Designing a minibinder against a Paenibacillus oxidoreductase

The target is an NAD(P)-dependent oxidoreductase of the short-chain dehydrogenase/reductase family from Paenibacillus, possibly just one domain of it. The site combines an exposed strand with the face of a neighbouring helix.

Target sequence: MKNKVVIVTGAGTGLGKAVAIKLAEEGAQVVLVGRRKEKLQDVAQIIKNSGGQSLIIPADITDQDDVQRLRDQVLEQTGRIDVLINNAQGVQVRTSPFMI

Starting binder, 71 residues: DEYIMIIVNIRPTDDGKIVFLVYRVIYDDDYIEIEFLDEYEYDASISDEEYAKLIKPIIEEAFEKIKKAYQ

Backbone model:
């Protein structure tokens, strides 16, 4: 996972949080996406404490403008998107990889 | 420029399981192509941490398939 940029949706709780922490432990730069910034900050702190890397981008992934902004911000800050983890947010979300 | 990424869609099934659907995506400014690679199905009774341990090998297998396709 070294040098991979991984976007995780629903990253603030549950499975998304666990996936984000695991991938950061494996050397990925993890982009934490979710609606509640406070939850994302908690996850980012756990990742930082383990020596991992993350970025926080609060977004509503059901909102097309937010999805476009998310893509643009990730590309601006990291230059790449290697993996998108869509964590069971709804039908639109699972096919919305085309925010890229 | 042409970019390649992996998408993993995680969703519950009707029979109480969880599915990881894996796709390869090729894209640029005007173009997008999606190819289904694999499906992994697991019992919904395992913990979030156990699911998280599965994600790395799934991603690595997806990248290996892409690498082989370009040989």
């Amino acid at each position: 996972m070294k040098n991979k940029v991984v976007i995780v949706t629903g990253a603030g709780t549950g499975l998304g949080k666990a996936v984000a922490i695991k991938l950061a432990e494996e050397g990925a730069q993890v982009v934490l996406v979710g609606r509640r910034k406070e939850k994302l900050q908690d996850v980012a702190q756990i990742i930082k404490n383990s020596g991992g890397q993350s970025l926080i981008i609060p977004a509503d992934i059901t909102d097309q403008d937010d999805v476009q902004r998310l893509r643009d911000q990730v590309l601006e800050q990291t230059g790449r998107i290697d993996v998108l983890i869509n964590n069971a947010q709804g039908v639109q979300v699972r096919t919305s990889p085309f925010m890229i | 420029d042409e970019y390649i990424m992996i998408i993993v869609n995680i969703r519950p099934t009707d029979d109480g399981k969880i599915v990881f659907l894996v796709y390869r995506v090729i894209y640029d400014d005007d173009y997008i192509e999606i190819e289904f690679l694999d499906e992994y199905e697991y019992d919904a009774s395992i913990s979030d941490e156990e699911y998280a341990k599965l994600i790395k090998p799934i991603i690595e297998e997806a990248f290996e398939k892409i690498k082989k396709a370009y040989q």

The binder's first strand pairs with the target's through backbone hydrogen bonds to target D82, L84, N86 and A88. The binder's helix lies across target L15, A18, V19, K22, L23 and E26 and reaches target M1, K4 and V83. All structures and binding effects here come from computation, not experiment. Each variant is built on and compared with the reference, the leading design at that point. Mutations always refer to the binder.

The first variant combines Y3R and I6V on the pairing strand. Y3 has no lasting contact with the target, while I6 bonds through its backbone to target D82 and L84 and rests against V83. The pair is predicted to strengthen binding and becomes the reference. R3 hydrogen-bonds to the backbone of target G79, and V6 keeps the strand pairing without touching V83. The long arginine may add an anchor, though either mutation could be responsible.

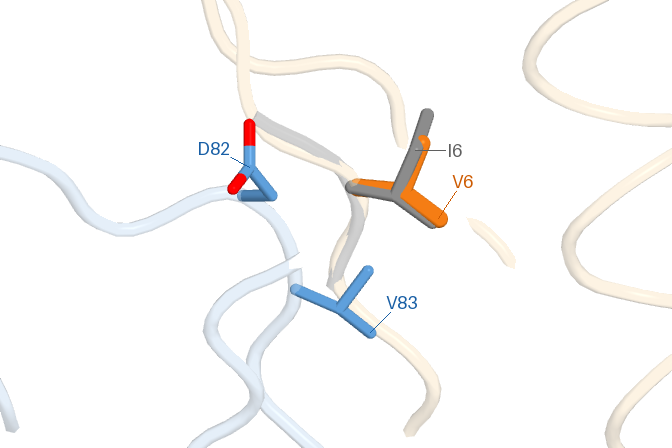
I6V near target D82 and V83, with the old side chain gray, the new one orange and target residues blue. Throughout, dashed lines are the polar contacts of just the one model drawn; the text goes by what most predictions agree on, which may be fewer bonds.

V8T and N9Y alter the middle of that strand. V8 pairs with target L84 and N86 and touches I85, while N9 hydrogen-bonds to N86 and touches V93. The modelled interaction gets much weaker. T8 keeps the backbone bonds but loses I85, and Y9 lies against target N86, V91 and V93 without the hydrogen bond. Threonine's hydroxyl may be poorly suited to a greasy spot, although the tyrosine could also contribute.

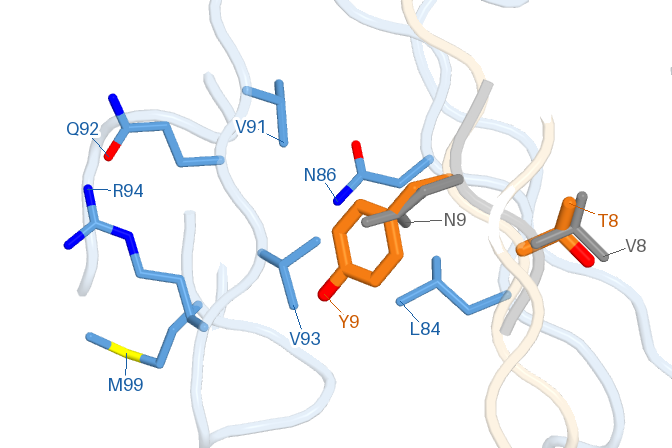
N9Y and V8T with target L84, N86, V91 and V93.

V8I enlarges the side chain against target I85, and D48E lengthens a helix residue touching target G14 and L15. Predicted binding is about the same, so the reference stays. I8 preserves valine's contacts, and E48 keeps aspartate's while hydrogen-bonding to the backbone of target L15. Both sites appear to accommodate an extra carbon.

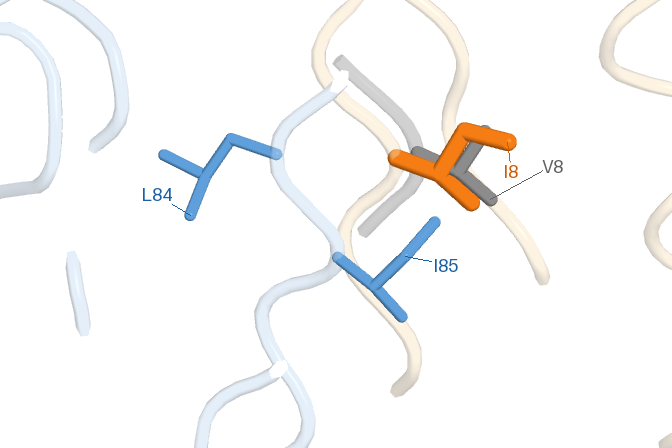
V8I beside target L84 and I85.

Next come I34H, D48L and F63R. I34, on the third strand, has no regular partner; D48 meets target G14 and L15; and F63 covers target K4, D82 and V83. This variant underperforms in silico. H34 bonds to the backbone of target F98 and M99, and L48 keeps the old contacts, but R63 gives up the ring's packing and brings a positive charge near target K4. Lost packing and repulsion are plausible causes.

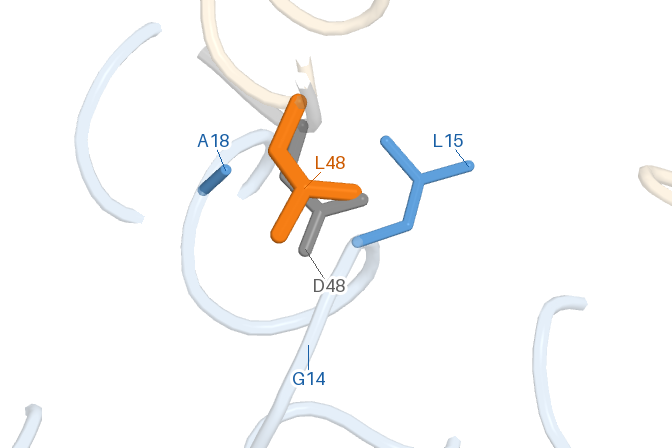
D48L with target G14, L15 and A18.

A52I, K56I and E60Q all lie on the helix. A52 sits against target A18, V19 and K22, K56 touches target M1 and forms a salt bridge with E26, and E60 grazes target M1. Together they are expected to reduce affinity. I52 loses target V19, I56 touches M1, K22, L23 and E26 without a salt bridge, and Q60 has no regular contact. Binder D48 and I55 also lose contacts, suggesting that a bulkier residue 52 disturbs the seating of the helix.

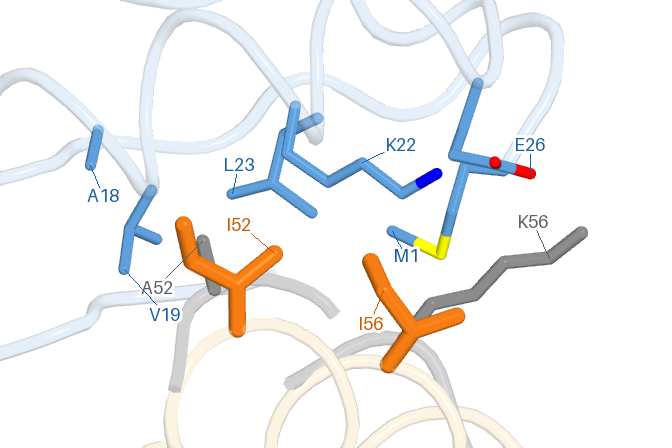
A52I and K56I facing target M1, A18, V19, K22, L23 and E26.

Another variant carries N9Q, Y23V and F63Q. N9 bonds to target N86, binder Y23 on the second strand makes no persistent contact, and F63 covers target K4, D82 and V83. By the model, this design is far less likely to bind. It cannot be placed reliably on the target, so its contacts offer no explanation. Removing two aromatic side chains might harm both the interface and the binder's own fold.

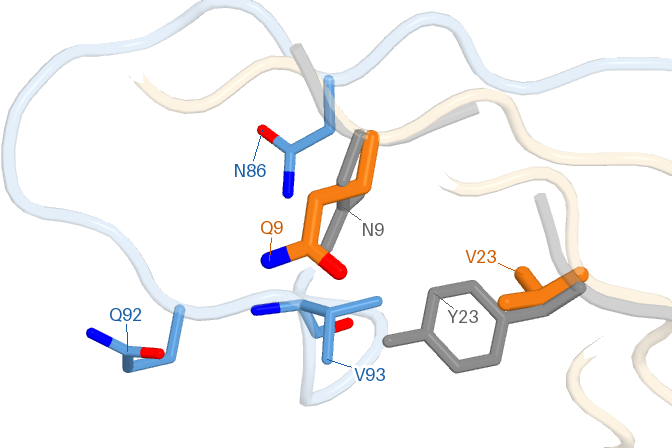
N9Q and Y23V, overlaid on the reference pose, with target N86, Q92 and V93.

M5L, Y51L and A69I introduce branched hydrocarbon side chains. M5 touches target I81, D82, V83 and F98, Y51 touches target L15, and A69 has no regular partner. The combination outperforms in silico and becomes the reference. L5 keeps all but F98, L51 still meets L15, and I69 stays off the target. The contacts do not explain the gain, although leucine's preference for helices might help at position 51.

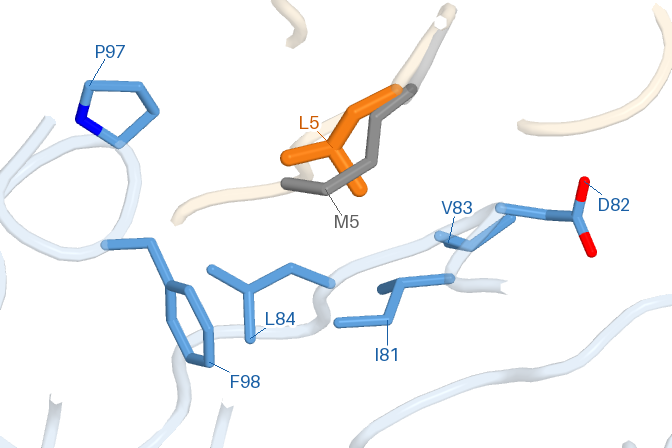
M5L among target I81, D82, V83, L84, P97 and F98.

I10Y, K53Q and F63K are tested together. I10 rests on target L15 and pairs with N86, K53 brushes target K22, and F63 covers the patch at target K4. The prediction is for much weaker binding. Y10 adds contacts with target I85, N87 and A88, and Q53 hydrogen-bonds to K22, but K63 replaces the ring's packing with a like charge beside K4. More contacts need not mean a better fit: the repulsion may outweigh them, or tyrosine may crowd its site.

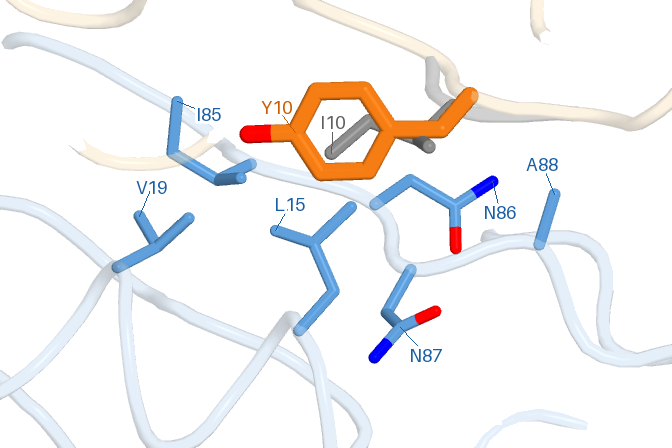
I10Y with target L15, V19, I85, N86, N87 and A88.

In the variant with L5E, I32T and E60Q, L5 starts against target I81, D82 and V83, I32 has no lasting partner, and E60 only skims target M1. The modelled interaction is essentially unchanged, and the reference is kept. E5 loses leucine's packing and sits near the like charge of target D82, yet forms a backbone bond with it. Binder I4 picks up target I81 and V83, which may compensate. T32 and Q60 make no regular contacts.

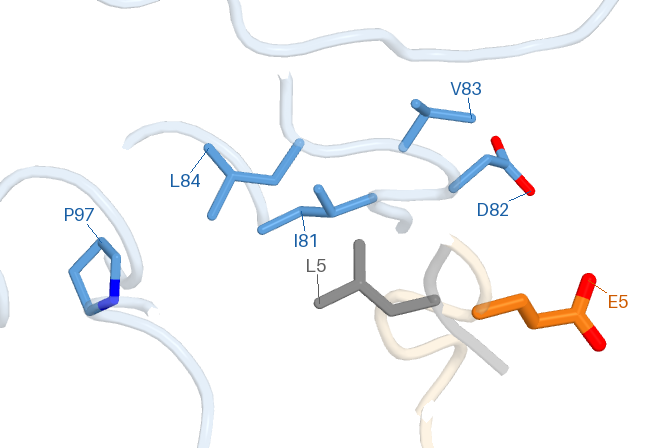
L5E near target I81, D82, V83, L84 and P97.

E49V, L51M and A52V change the early part of the helix. E49 grazes target A18, L51 touches target L15, and A52 meets target A18 and V19. The set is predicted to weaken binding. V49 has no regular contact, M51 keeps L15, and V52 adds K22, while binder D48 loses target G14 and its hydrogen bond to the L15 backbone. As with isoleucine, a branched residue 52 may push this end of the helix out of place.

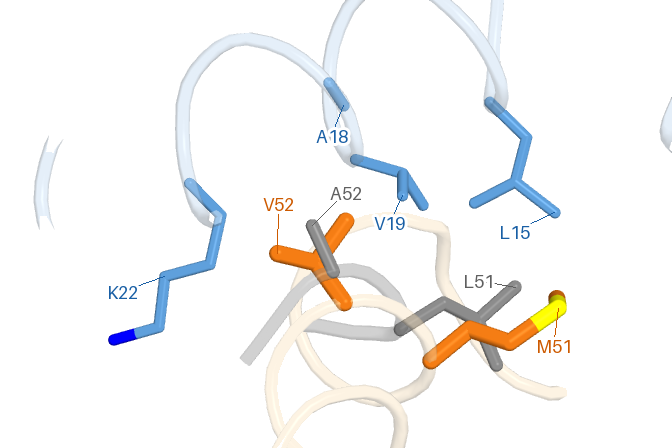
A52V and L51M against target L15, A18, V19 and K22.

I7V, I10D and I55V replace three isoleucines. I7 touches target L84, I10 touches target L15 and pairs with N86, and I55 lies against target V19 and L23. Expected affinity falls sharply. The binder shifts: V7 moves to target V93, D10 disengages, and binder V6 loses its backbone bond to target D82, although V55 keeps its partners. A charged aspartate is probably a poor match for the hydrophobic surface at L15.

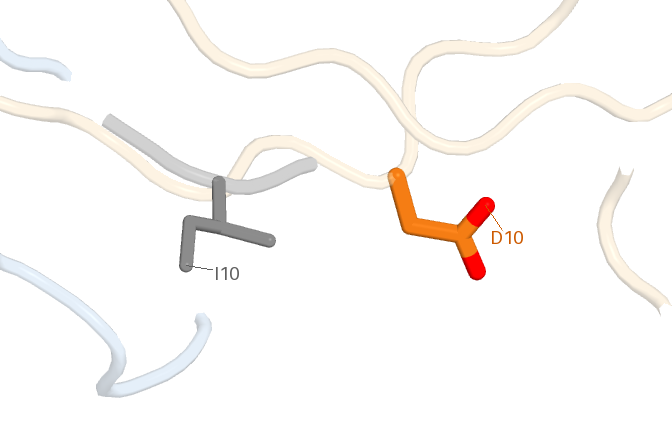
I10D, with the reference binder overlaid on the variant's pose and no target residue close enough to draw.

V6S and I59V both shrink side chains. V6 pairs with target D82 and L84, and I59 touches target M1, L23 and V83. The variant underperforms by a wide margin in silico. S6 retains the backbone bonds, but V59 loses L23, and binder K56 and F63 lose target M1 and D82, respectively. Hydrophobic packing between strand and helix may be thinned, and serine also favors strands less than valine does.

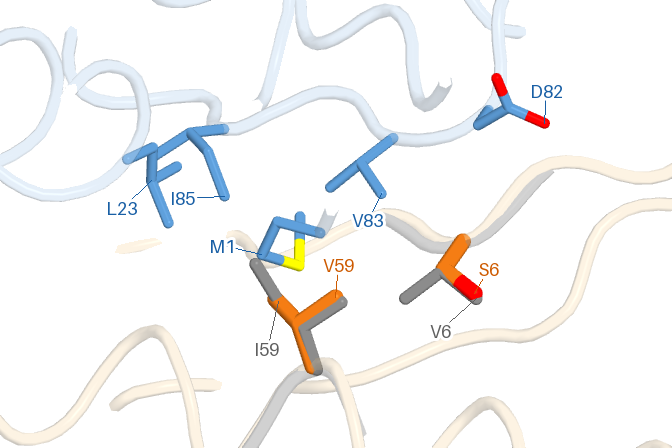
I59V and V6S with target M1, L23, D82, V83 and I85.

The next combination is L5I, K56V and F63S. L5 touches target I81, D82 and V83, K56 meets target M1 and forms the E26 salt bridge, and F63 covers target K4, D82 and V83. The modelled interaction gets weaker. I5 loses D82, V56 touches K22 and E26 without a bridge, and S63 hardly reaches K4. Serine is uncharged, so missing packing, even without repulsion, may be costly at position 63.

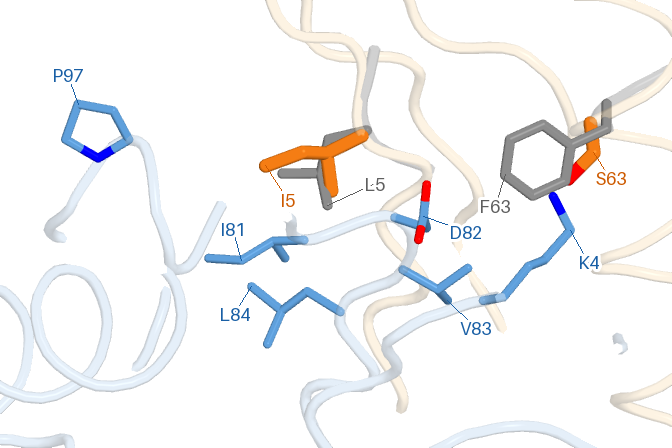
L5I and F63S near target K4, I81, D82, V83 and L84.

I18V changes a second-strand residue with no regular target contact, and K56F replaces the lysine that touches target M1 and bridges to E26. The model finds binding about as likely as before. V18 remains uninvolved, while F56 lies against target M1, L23 and E26, and binder I55 loses L23. The ring's packing may make up for the missing salt bridge.

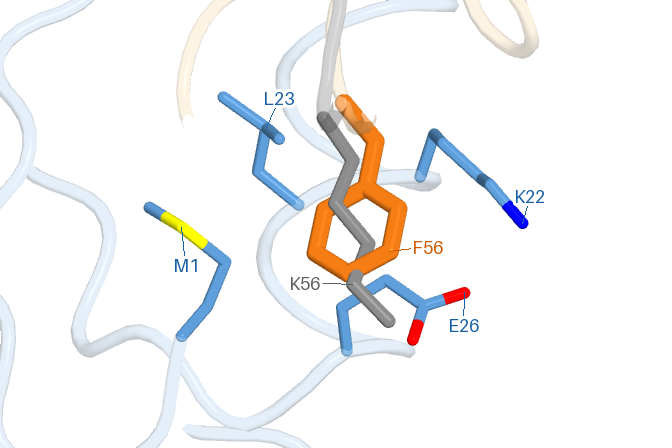
K56F with target M1, K22, L23 and E26.

K56F is then paired with L54I, again replacing the partner of target M1 and E26, along with a helix residue that has no lasting contact. Predicted affinity holds level. I54 stays off the target, and F56 again takes over target L23 from binder I55, which looks like an even exchange.

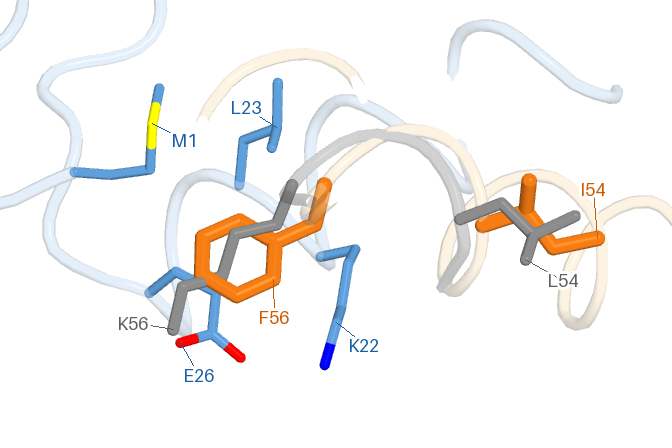
K56F and L54I with target M1, K22, L23 and E26.

V8I with K56F changes both the strand residue against target I85 and the lysine bridging to target E26. In silico, the variant performs on a par with the reference. I8 keeps the strand pairing and I85, and F56 touches target M1, L23 and E26. Both substitutions seem tolerated, but neither is carried forward.

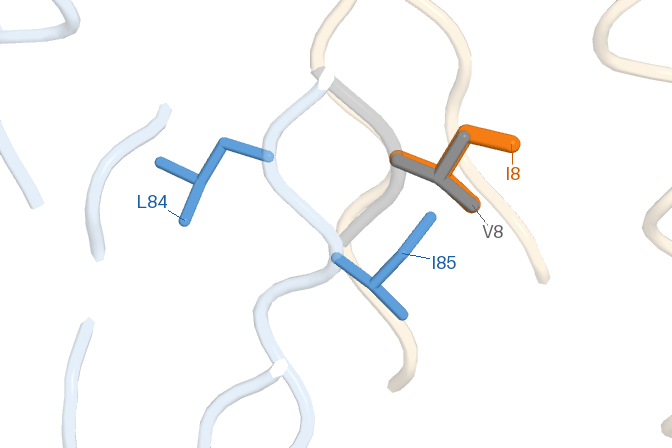
V8I next to target L84 and I85.

P12I replaces a first-strand proline with no regular partner, and E60D shortens the residue grazing target M1. No clear change in affinity is expected. I12 stays uninvolved, and D60 still only brushes M1. Binder K56 loses its salt bridge to target E26, further suggesting that this bridge is dispensable.

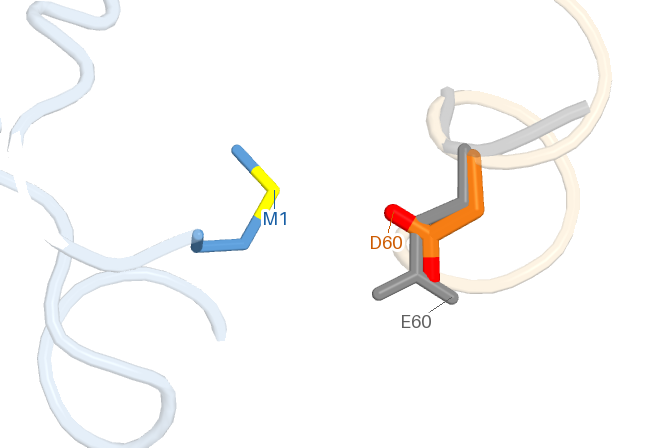
E60D near target M1.

N9R, D48Y and K56R all introduce larger side chains. N9 hydrogen-bonds to target N86, D48 touches target G14 and L15 and bonds to the latter's backbone, and K56 bridges to target E26. Computed binding stays about the same. R9 bonds instead to the backbone of target I100, Y48 keeps the packing without the hydrogen bond, and R56 preserves the bridge. Neither lost hydrogen bond appears essential, though new contacts may compensate.

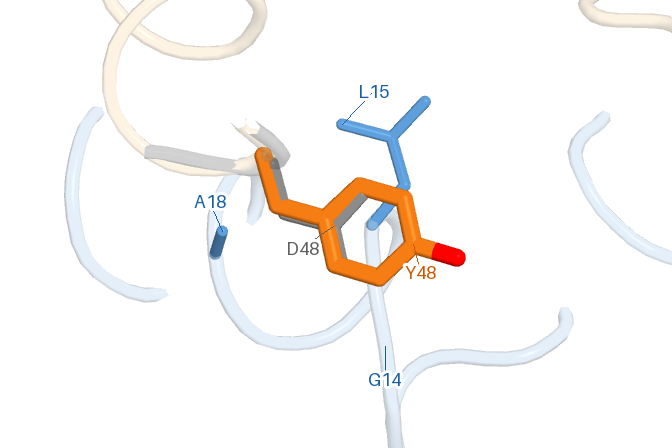
D48Y with target G14, L15 and A18.

The best design overall carries Y3R, M5L, I6V, Y51L and A69I. It is predicted to bind better than the starting design, with a confidently modelled interface.

Final sequence: DERILVIVNIRPTDDGKIVFLVYRVIYDDDYIEIEFLDEYEYDASISDEELAKLIKPIIEEAFEKIKKIYQ

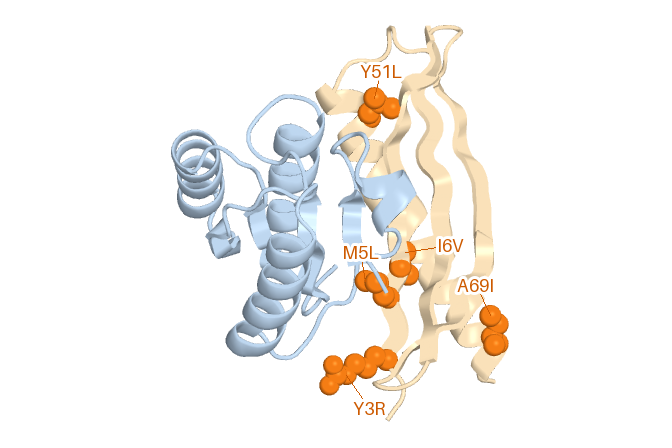
The final complex, with the target pale blue, the binder pale orange and side chains that differ from the start as orange spheres.

The predictions favor a binder that extends the target's sheet and covers the adjacent hydrophobic surface with a helix. Because mutations came in groups, individual preferences remain inferences. On the strand, binder positions 6, 8 and 10 supply backbone bonds to target D82, L84 and N86. They favor valine or isoleucine at 6 and 8, and isoleucine at 10 against target L15, with isoleucine at 7 against target L84. Variants with serine at 6, threonine at 8, or aspartate or tyrosine at 10 all fare much worse in the model.

On the helix, the predictions favor leucine at 51 against target L15, a small alanine at 52 against target A18 and V19, and isoleucines at 55 and 59 over target V19, L23 and V83. Phenylalanine suits position 63, beside target K4 and V83, where every replacement tried belongs to a variant with weaker predicted binding. Positions 48 and 56 allow more variety, accepting aromatic as well as charged residues. The changes to avoid are branched bulk at 52, polar substitutions in the hydrophobic core of the interface, and positive charge next to target K4.